Target: UPF0179 protein Maeo_1037 from Methanococcus aeolicus.

Target sequence: MDKRITLIGSKIAKTGNEFIYCGVLEECSECRFKKICHDGLIVGKRYRIVSVRSAKHPCIAYGDGVKVIEVEPSNNFTILIESKKALEGLTLSHSDIQCNNILCKYYNLCHSEGMPEKYKIMELHEKIKCPKGNSLIKATVSTIN

Starting minibinder sequence: NVEKVLSKPMTKYSKLLFIEFIRVYEELQKDPGSKKLLDYLKEIYDILEAQPIMVAVYVSRKLLEAQ

Every structure and binding outcome here was computed, not measured.

## Candidate 1: E43T and I53L

The starting design served as the first template. Its E43, in helix 3, lay against target L103, and its loop residue I53 against target C22. E43T with I53L — predicted call: no difference.

T43 only grazed L103, while L53 traded the C22 contact for a backbone hydrogen bond to target Y62. Small losses and gains may have cancelled. The template was kept.

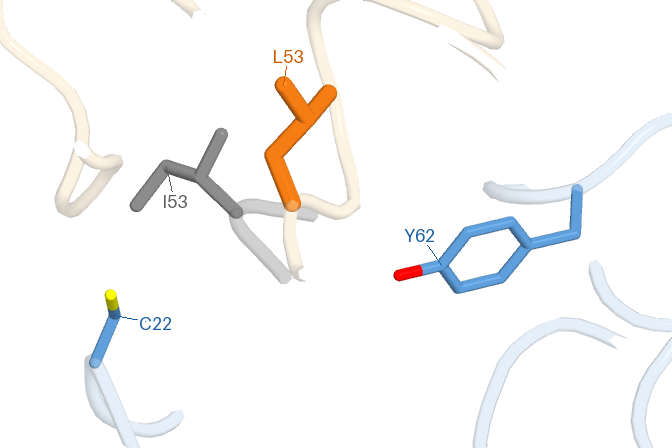
I53L beside target C22 and Y62, with the old side chain gray, the new one orange and target residues blue. These views use one predicted model apiece and draw its polar contacts as dashes; the discussion ignores those that don't recur across predictions.

## Candidate 2: T11M and P52M

Both substitutions fell in binder loops, where T11 touched target I20 and E113, and P52 rested on target F19. With the two methionines, the binder's modelled hold on the target loosened.

M11 kept only E113, and M52 left F19 to brush target A61 and Y62. Binder Q51 and I53 lost contacts too. The rigid proline may have organized that loop, though neither substitution was tested alone. Both were dropped.

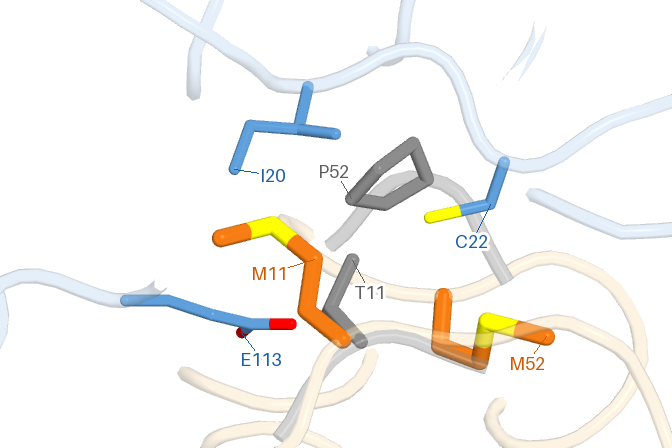
P52M and T11M with target I20, C22 and E113, the old binder overlaid on the new pose.

## Candidate 3: K12R and A50S

Binder K12, in helix 2, made a backbone hydrogen bond to target E113, and A50, in helix 3, skimmed target K11 and I12. Predicted affinity for this variant probably went down.

R12 kept that bond and added one to the backbone of target H111, while S50 remained peripheral. Binder T11 lost target E113 and binder I53 lost target C22, which may have outweighed the gains. The template stood.

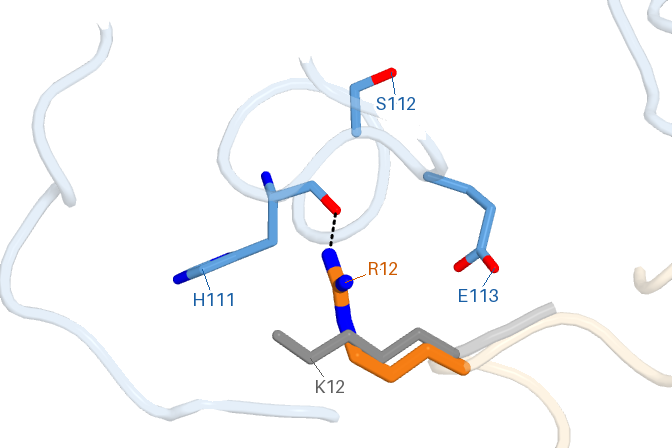
K12R with target H111, S112 and E113.

## Candidate 4: Y13H

Binder Y13, in helix 2, sat against target I102, Y107 and N108 and hydrogen-bonded to the I102 backbone. Swapping in Y13H gave a stronger predicted binder.

H13 preserved all of this and added a hydrogen bond to N108, while binder L16 reached I102. The smaller ring, with two nitrogens available for hydrogen bonding, seemed to suit this partly polar site. This became the template.

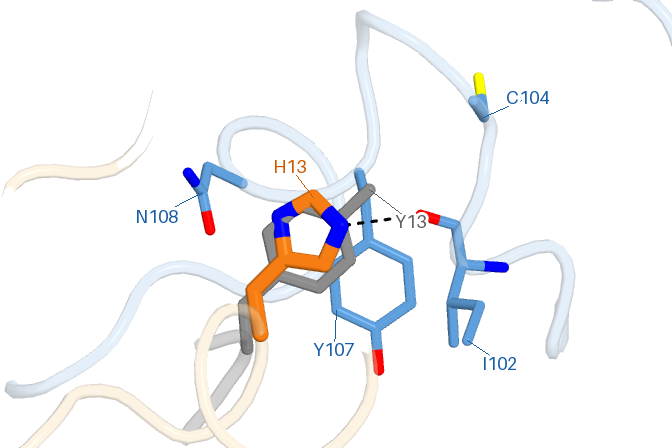
Y13H among target I102, C104, Y107 and N108.

## Candidate 5: E49K and Q51Y

Binder E49, in helix 3, formed a salt bridge with target K11, lay along Y62, G63 and D64, and hydrogen-bonded to the backbone of the last two. Binder loop residue Q51 made a backbone hydrogen bond to Y62. E49K with Q51Y — predicted call: far worse.

K49 paired with D64 but put a positive charge beside K11 and lost both backbone bonds. Y51 bonded to target N108 instead of Y62, and the pose shifted. Charge reversal was a plausible cause, since a lysine side chain cannot accept hydrogen bonds as glutamate does, but Q51Y may have contributed. Neither was kept.

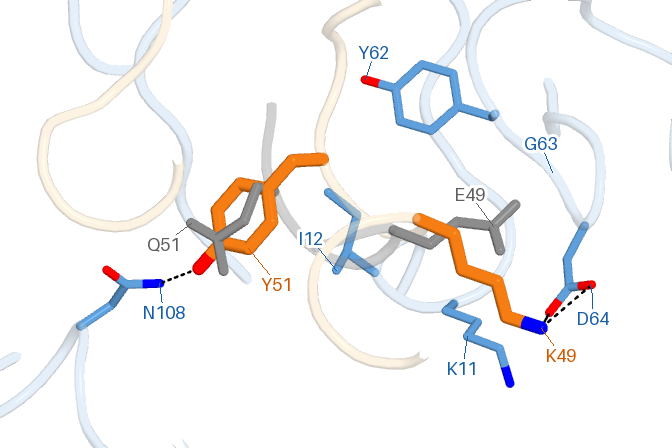
E49K and Q51Y with target K11, I12, Y62, G63, D64 and N108.

## Candidate 6: P9M

Binder P9, in the loop after helix 1, leaned on target V43. With P9M, the binder's predicted hold was essentially unchanged.

M9 found no lasting partner, but its neighbor M10 met target I20, C22 and V43, perhaps making up for contacts lost here and elsewhere. The template retained proline.

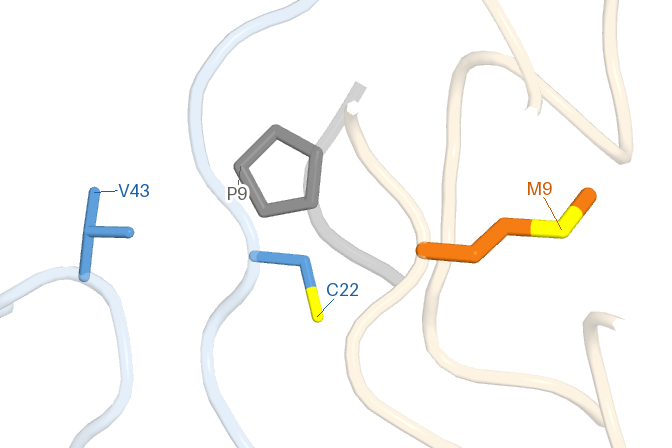
P9M near target C22 and V43.

## Candidate 7: K12R and Y58R

Binder K12 had its backbone bond to target E113, and Y58, in helix 4, lay across target L25, E27, I60 and A61. Predicted affinity for the double-arginine variant went up.

R12 simply kept its bond. R58 covered the same four residues and added a salt bridge to E27 and a hydrogen bond to the I60 backbone. Arginine's long stem and charged tip could suit a nonpolar patch with an acidic edge, although Y58R was not isolated. Both substitutions entered the template.

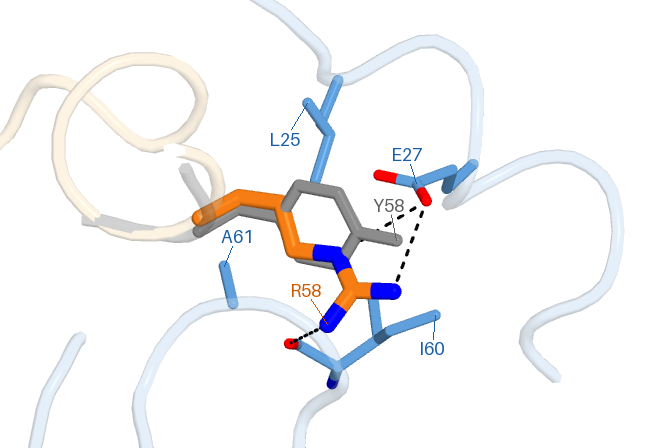
Y58R with target L25, E27, I60 and A61.

## Candidate 8: T11L and E43W

Binder T11 touched target I20, while E43 now scarcely reached target L103. Swapping in T11L and E43W left a far weaker binder in the prediction.

L11 still met I20 and W43 settled against L103, but binder P9, E49 and R58 lost their packing against target V43, G63 and E27, respectively. Added bulk may have disturbed the wider fit, though the contacts did not fully explain so large a drop. The pair was discarded.

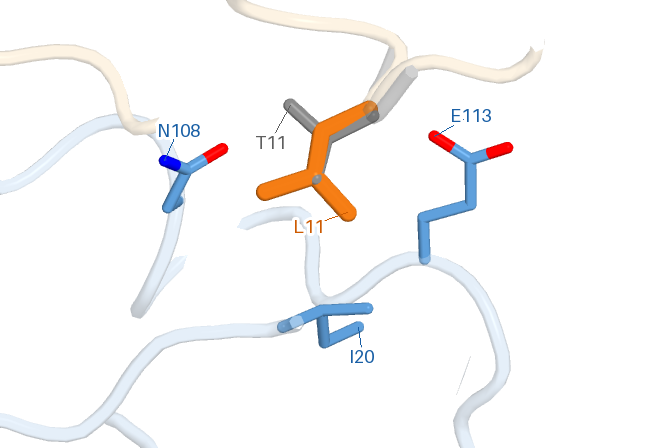
T11L with target I20, N108 and E113.

## Candidate 9: Y40K

Binder Y40, in helix 3, rested against target L103. Y40K — predicted call: no difference.

K40 made only glancing contact there, suggesting that the aromatic ring contributed little or that new hydrogen bonds from binder R12 and R61 compensated. Y40 stayed in the template.

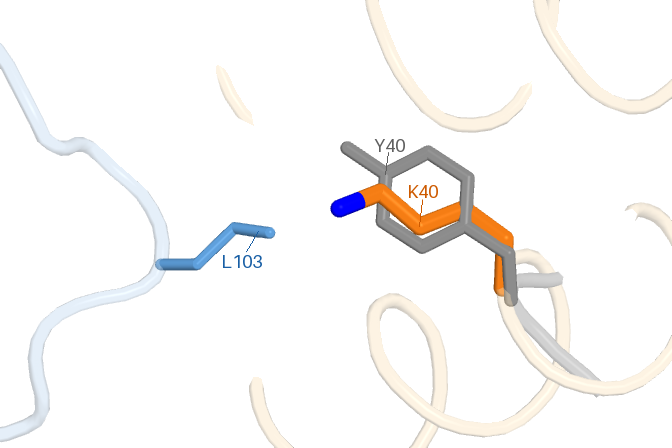
Y40K beside target L103.

## Candidate 10: L28F and I53V

Binder L28, in helix 2, had no consistent contact with the target, and I53 touched target C22. With L28F and I53V, the modelled hold tightened slightly.

F28 remained off the interface and the smaller V53 still met C22, so the contacts did not explain the gain. Both substitutions were carried forward.

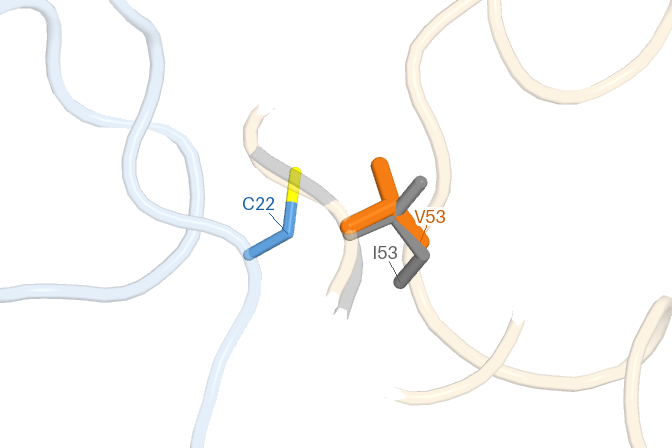
I53V beside target C22.

## Candidate 11: P9G and H13M

Binder P9 lay on target V43, and H13 nestled among target I102, Y107 and N108 with two hydrogen bonds. Predicted affinity for this variant went down.

G9 lost V43 and only brushed target C22. M13 kept its three neighbors but neither hydrogen bond. The missing bonds, a more flexible glycine loop, or both could have been responsible. The template was unchanged.

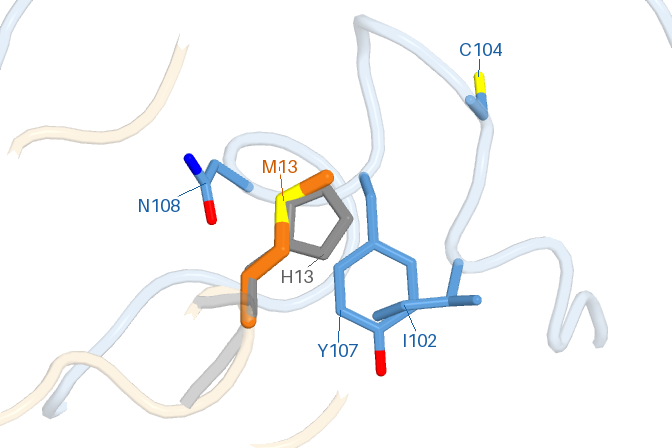
H13M among target I102, C104, Y107 and N108.

## Candidate 12: E26R and V59S

Neither binder E26, in helix 2, nor binder V59, in helix 4, engaged the target consistently. Swapping in E26R and V59S produced a stronger predicted binder.

R26 and S59 were likewise without partners, and binder E49 lost its salt bridge to target K11. The contacts offered no explanation, though an effect on overall charge or helix packing was conceivable. This became the template.

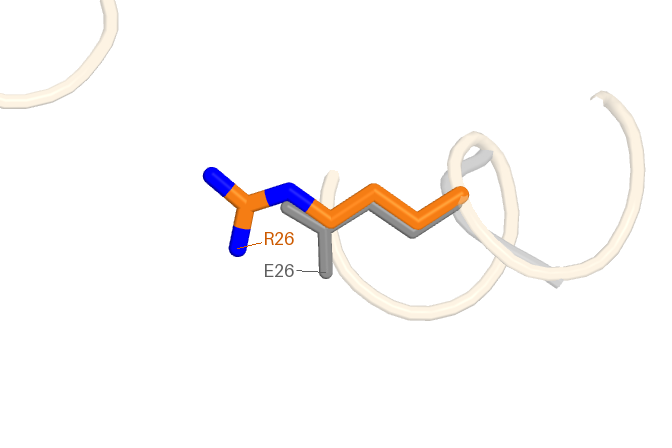
E26R on the binder, with no target residue near enough to draw.

## Candidate 13: H13Y and E43K

Binder H13 hydrogen-bonded to target N108 and the I102 backbone, while E43 grazed target L103. H13Y with E43K — predicted call: no difference.

Y13 gave up the N108 bond, but K43 lay against L103, and binder R12 gained a salt bridge to target D96 and a bond to the backbone of target S112. These may have offset the loss. Neither substitution was adopted.

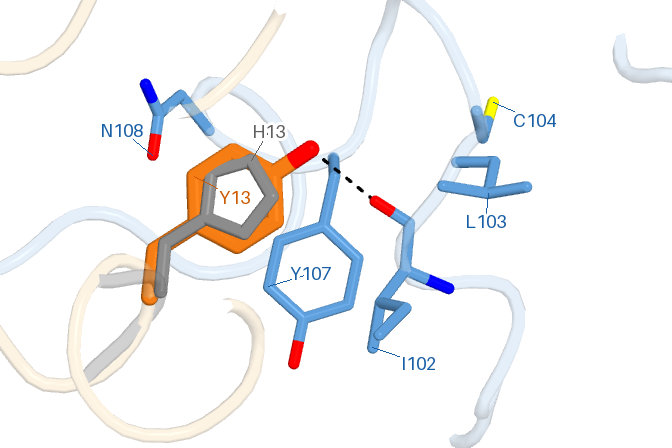
H13Y with target I102, L103, C104, Y107 and N108.

## Candidate 14: D46Y

Binder D46, in helix 3, formed a salt bridge with target K11. With D46Y, the computed hold was about the same.

Y46 rested against K11, and binder E49 resumed its own salt bridge to that lysine. One acidic partner there may have been enough. The template kept D46.

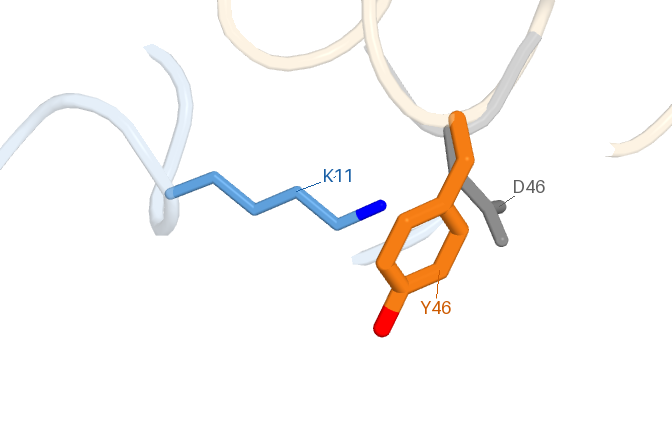
D46Y beside target K11.

## Candidate 15: H13Y and R58Y

These substitutions restored two starting tyrosines. Binder H13 had hydrogen-bonded to target I102 and N108, and R58 had paired with target E27 and bonded to the I60 backbone. Predicted affinity stayed about the same.

The tyrosines preserved the packing and the I102 bond but lost the polar links to N108, E27 and I60. Binder E49 regained its bridge to target K11. Despite the earlier gains, the lost links appeared dispensable in this background. The template retained H13 and R58.

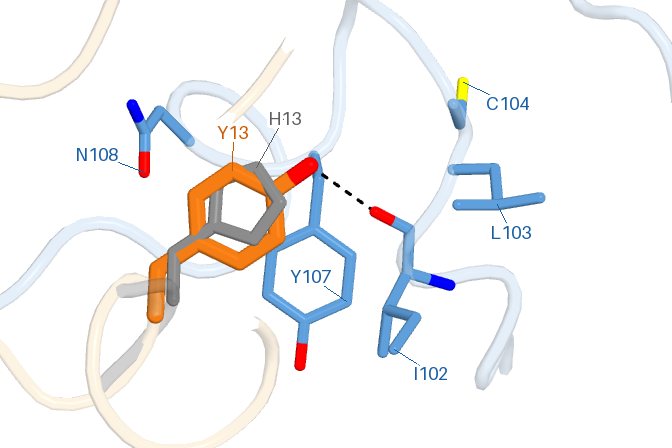
H13Y amid target I102, L103, C104, Y107 and N108.

## Candidate 16: L38I and D46E

In binder helix 3, L38 had no stable target partner and D46 paired with target K11. With L38I and D46E swapped in, the design was expected to bind much like the template.

I38 stayed off the interface, and E46 kept the salt bridge, joined by binder E49. The flexible lysine apparently accommodated either acid. Neither substitution was carried forward.

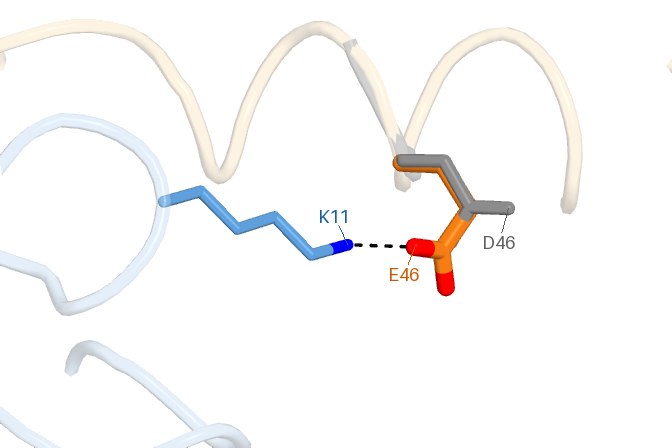
D46E beside target K11.

## The resulting design

Candidate 12 was the best overall and was predicted to bind far better than the start. It carried K12R, Y13H, E26R, L28F, I53V, Y58R and V59S, and its interface was modelled with confidence.

Final sequence: NVEKVLSKPMTRHSKLLFIEFIRVYREFQKDPGSKKLLDYLKEIYDILEAQPVMVAVRSSRKLLEAQ

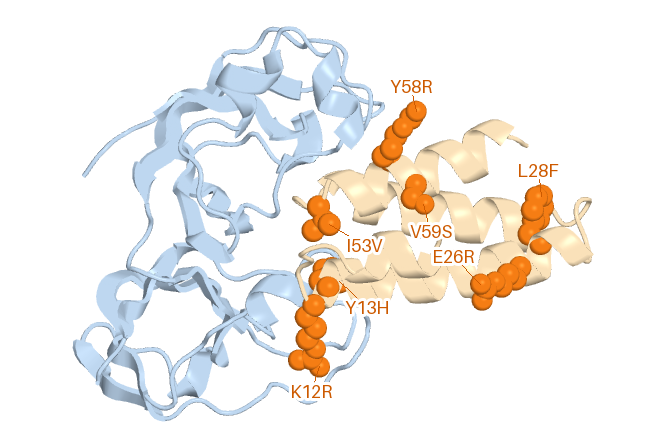
The final complex, with the target pale blue, the binder pale orange and side chains that differ from the start as orange spheres.

## What the predictions favored

Around target I102, Y107 and N108, the predictions favored a hydrogen-bonding ring at binder position 13, supported by L16 and L17. Histidine beat tyrosine in the only isolated comparison, though later pairs containing tyrosine tied with the template. Nearby, binder I47 and Y40 covered target L103, with lysine tolerated at 40.

Target F19, C22, L25, A61 and Y62 were met by nonpolar binder residues P52, V53, M54, V55 and V57, the last three never varied. Position 53 accepted branched aliphatic side chains. Position 58 suited a large residue spanning target L25 and I60, either tyrosine or arginine, which also paired with target E27. Binder R61, also never varied, bonded to the adjacent target backbone.

Near target K11 and the G63–D64 backbone, the predictions favored keeping glutamate at binder position 49, while 46 accepted either acid or tyrosine.

The changes to avoid were all seen in pairs: most clearly lysine at 49 with tyrosine at 51 and bulkier nonpolar residues at 11 and 43, then methionines at 11 and 52, glycine at 9 with methionine at 13, and probably serine at 50 with arginine at 12.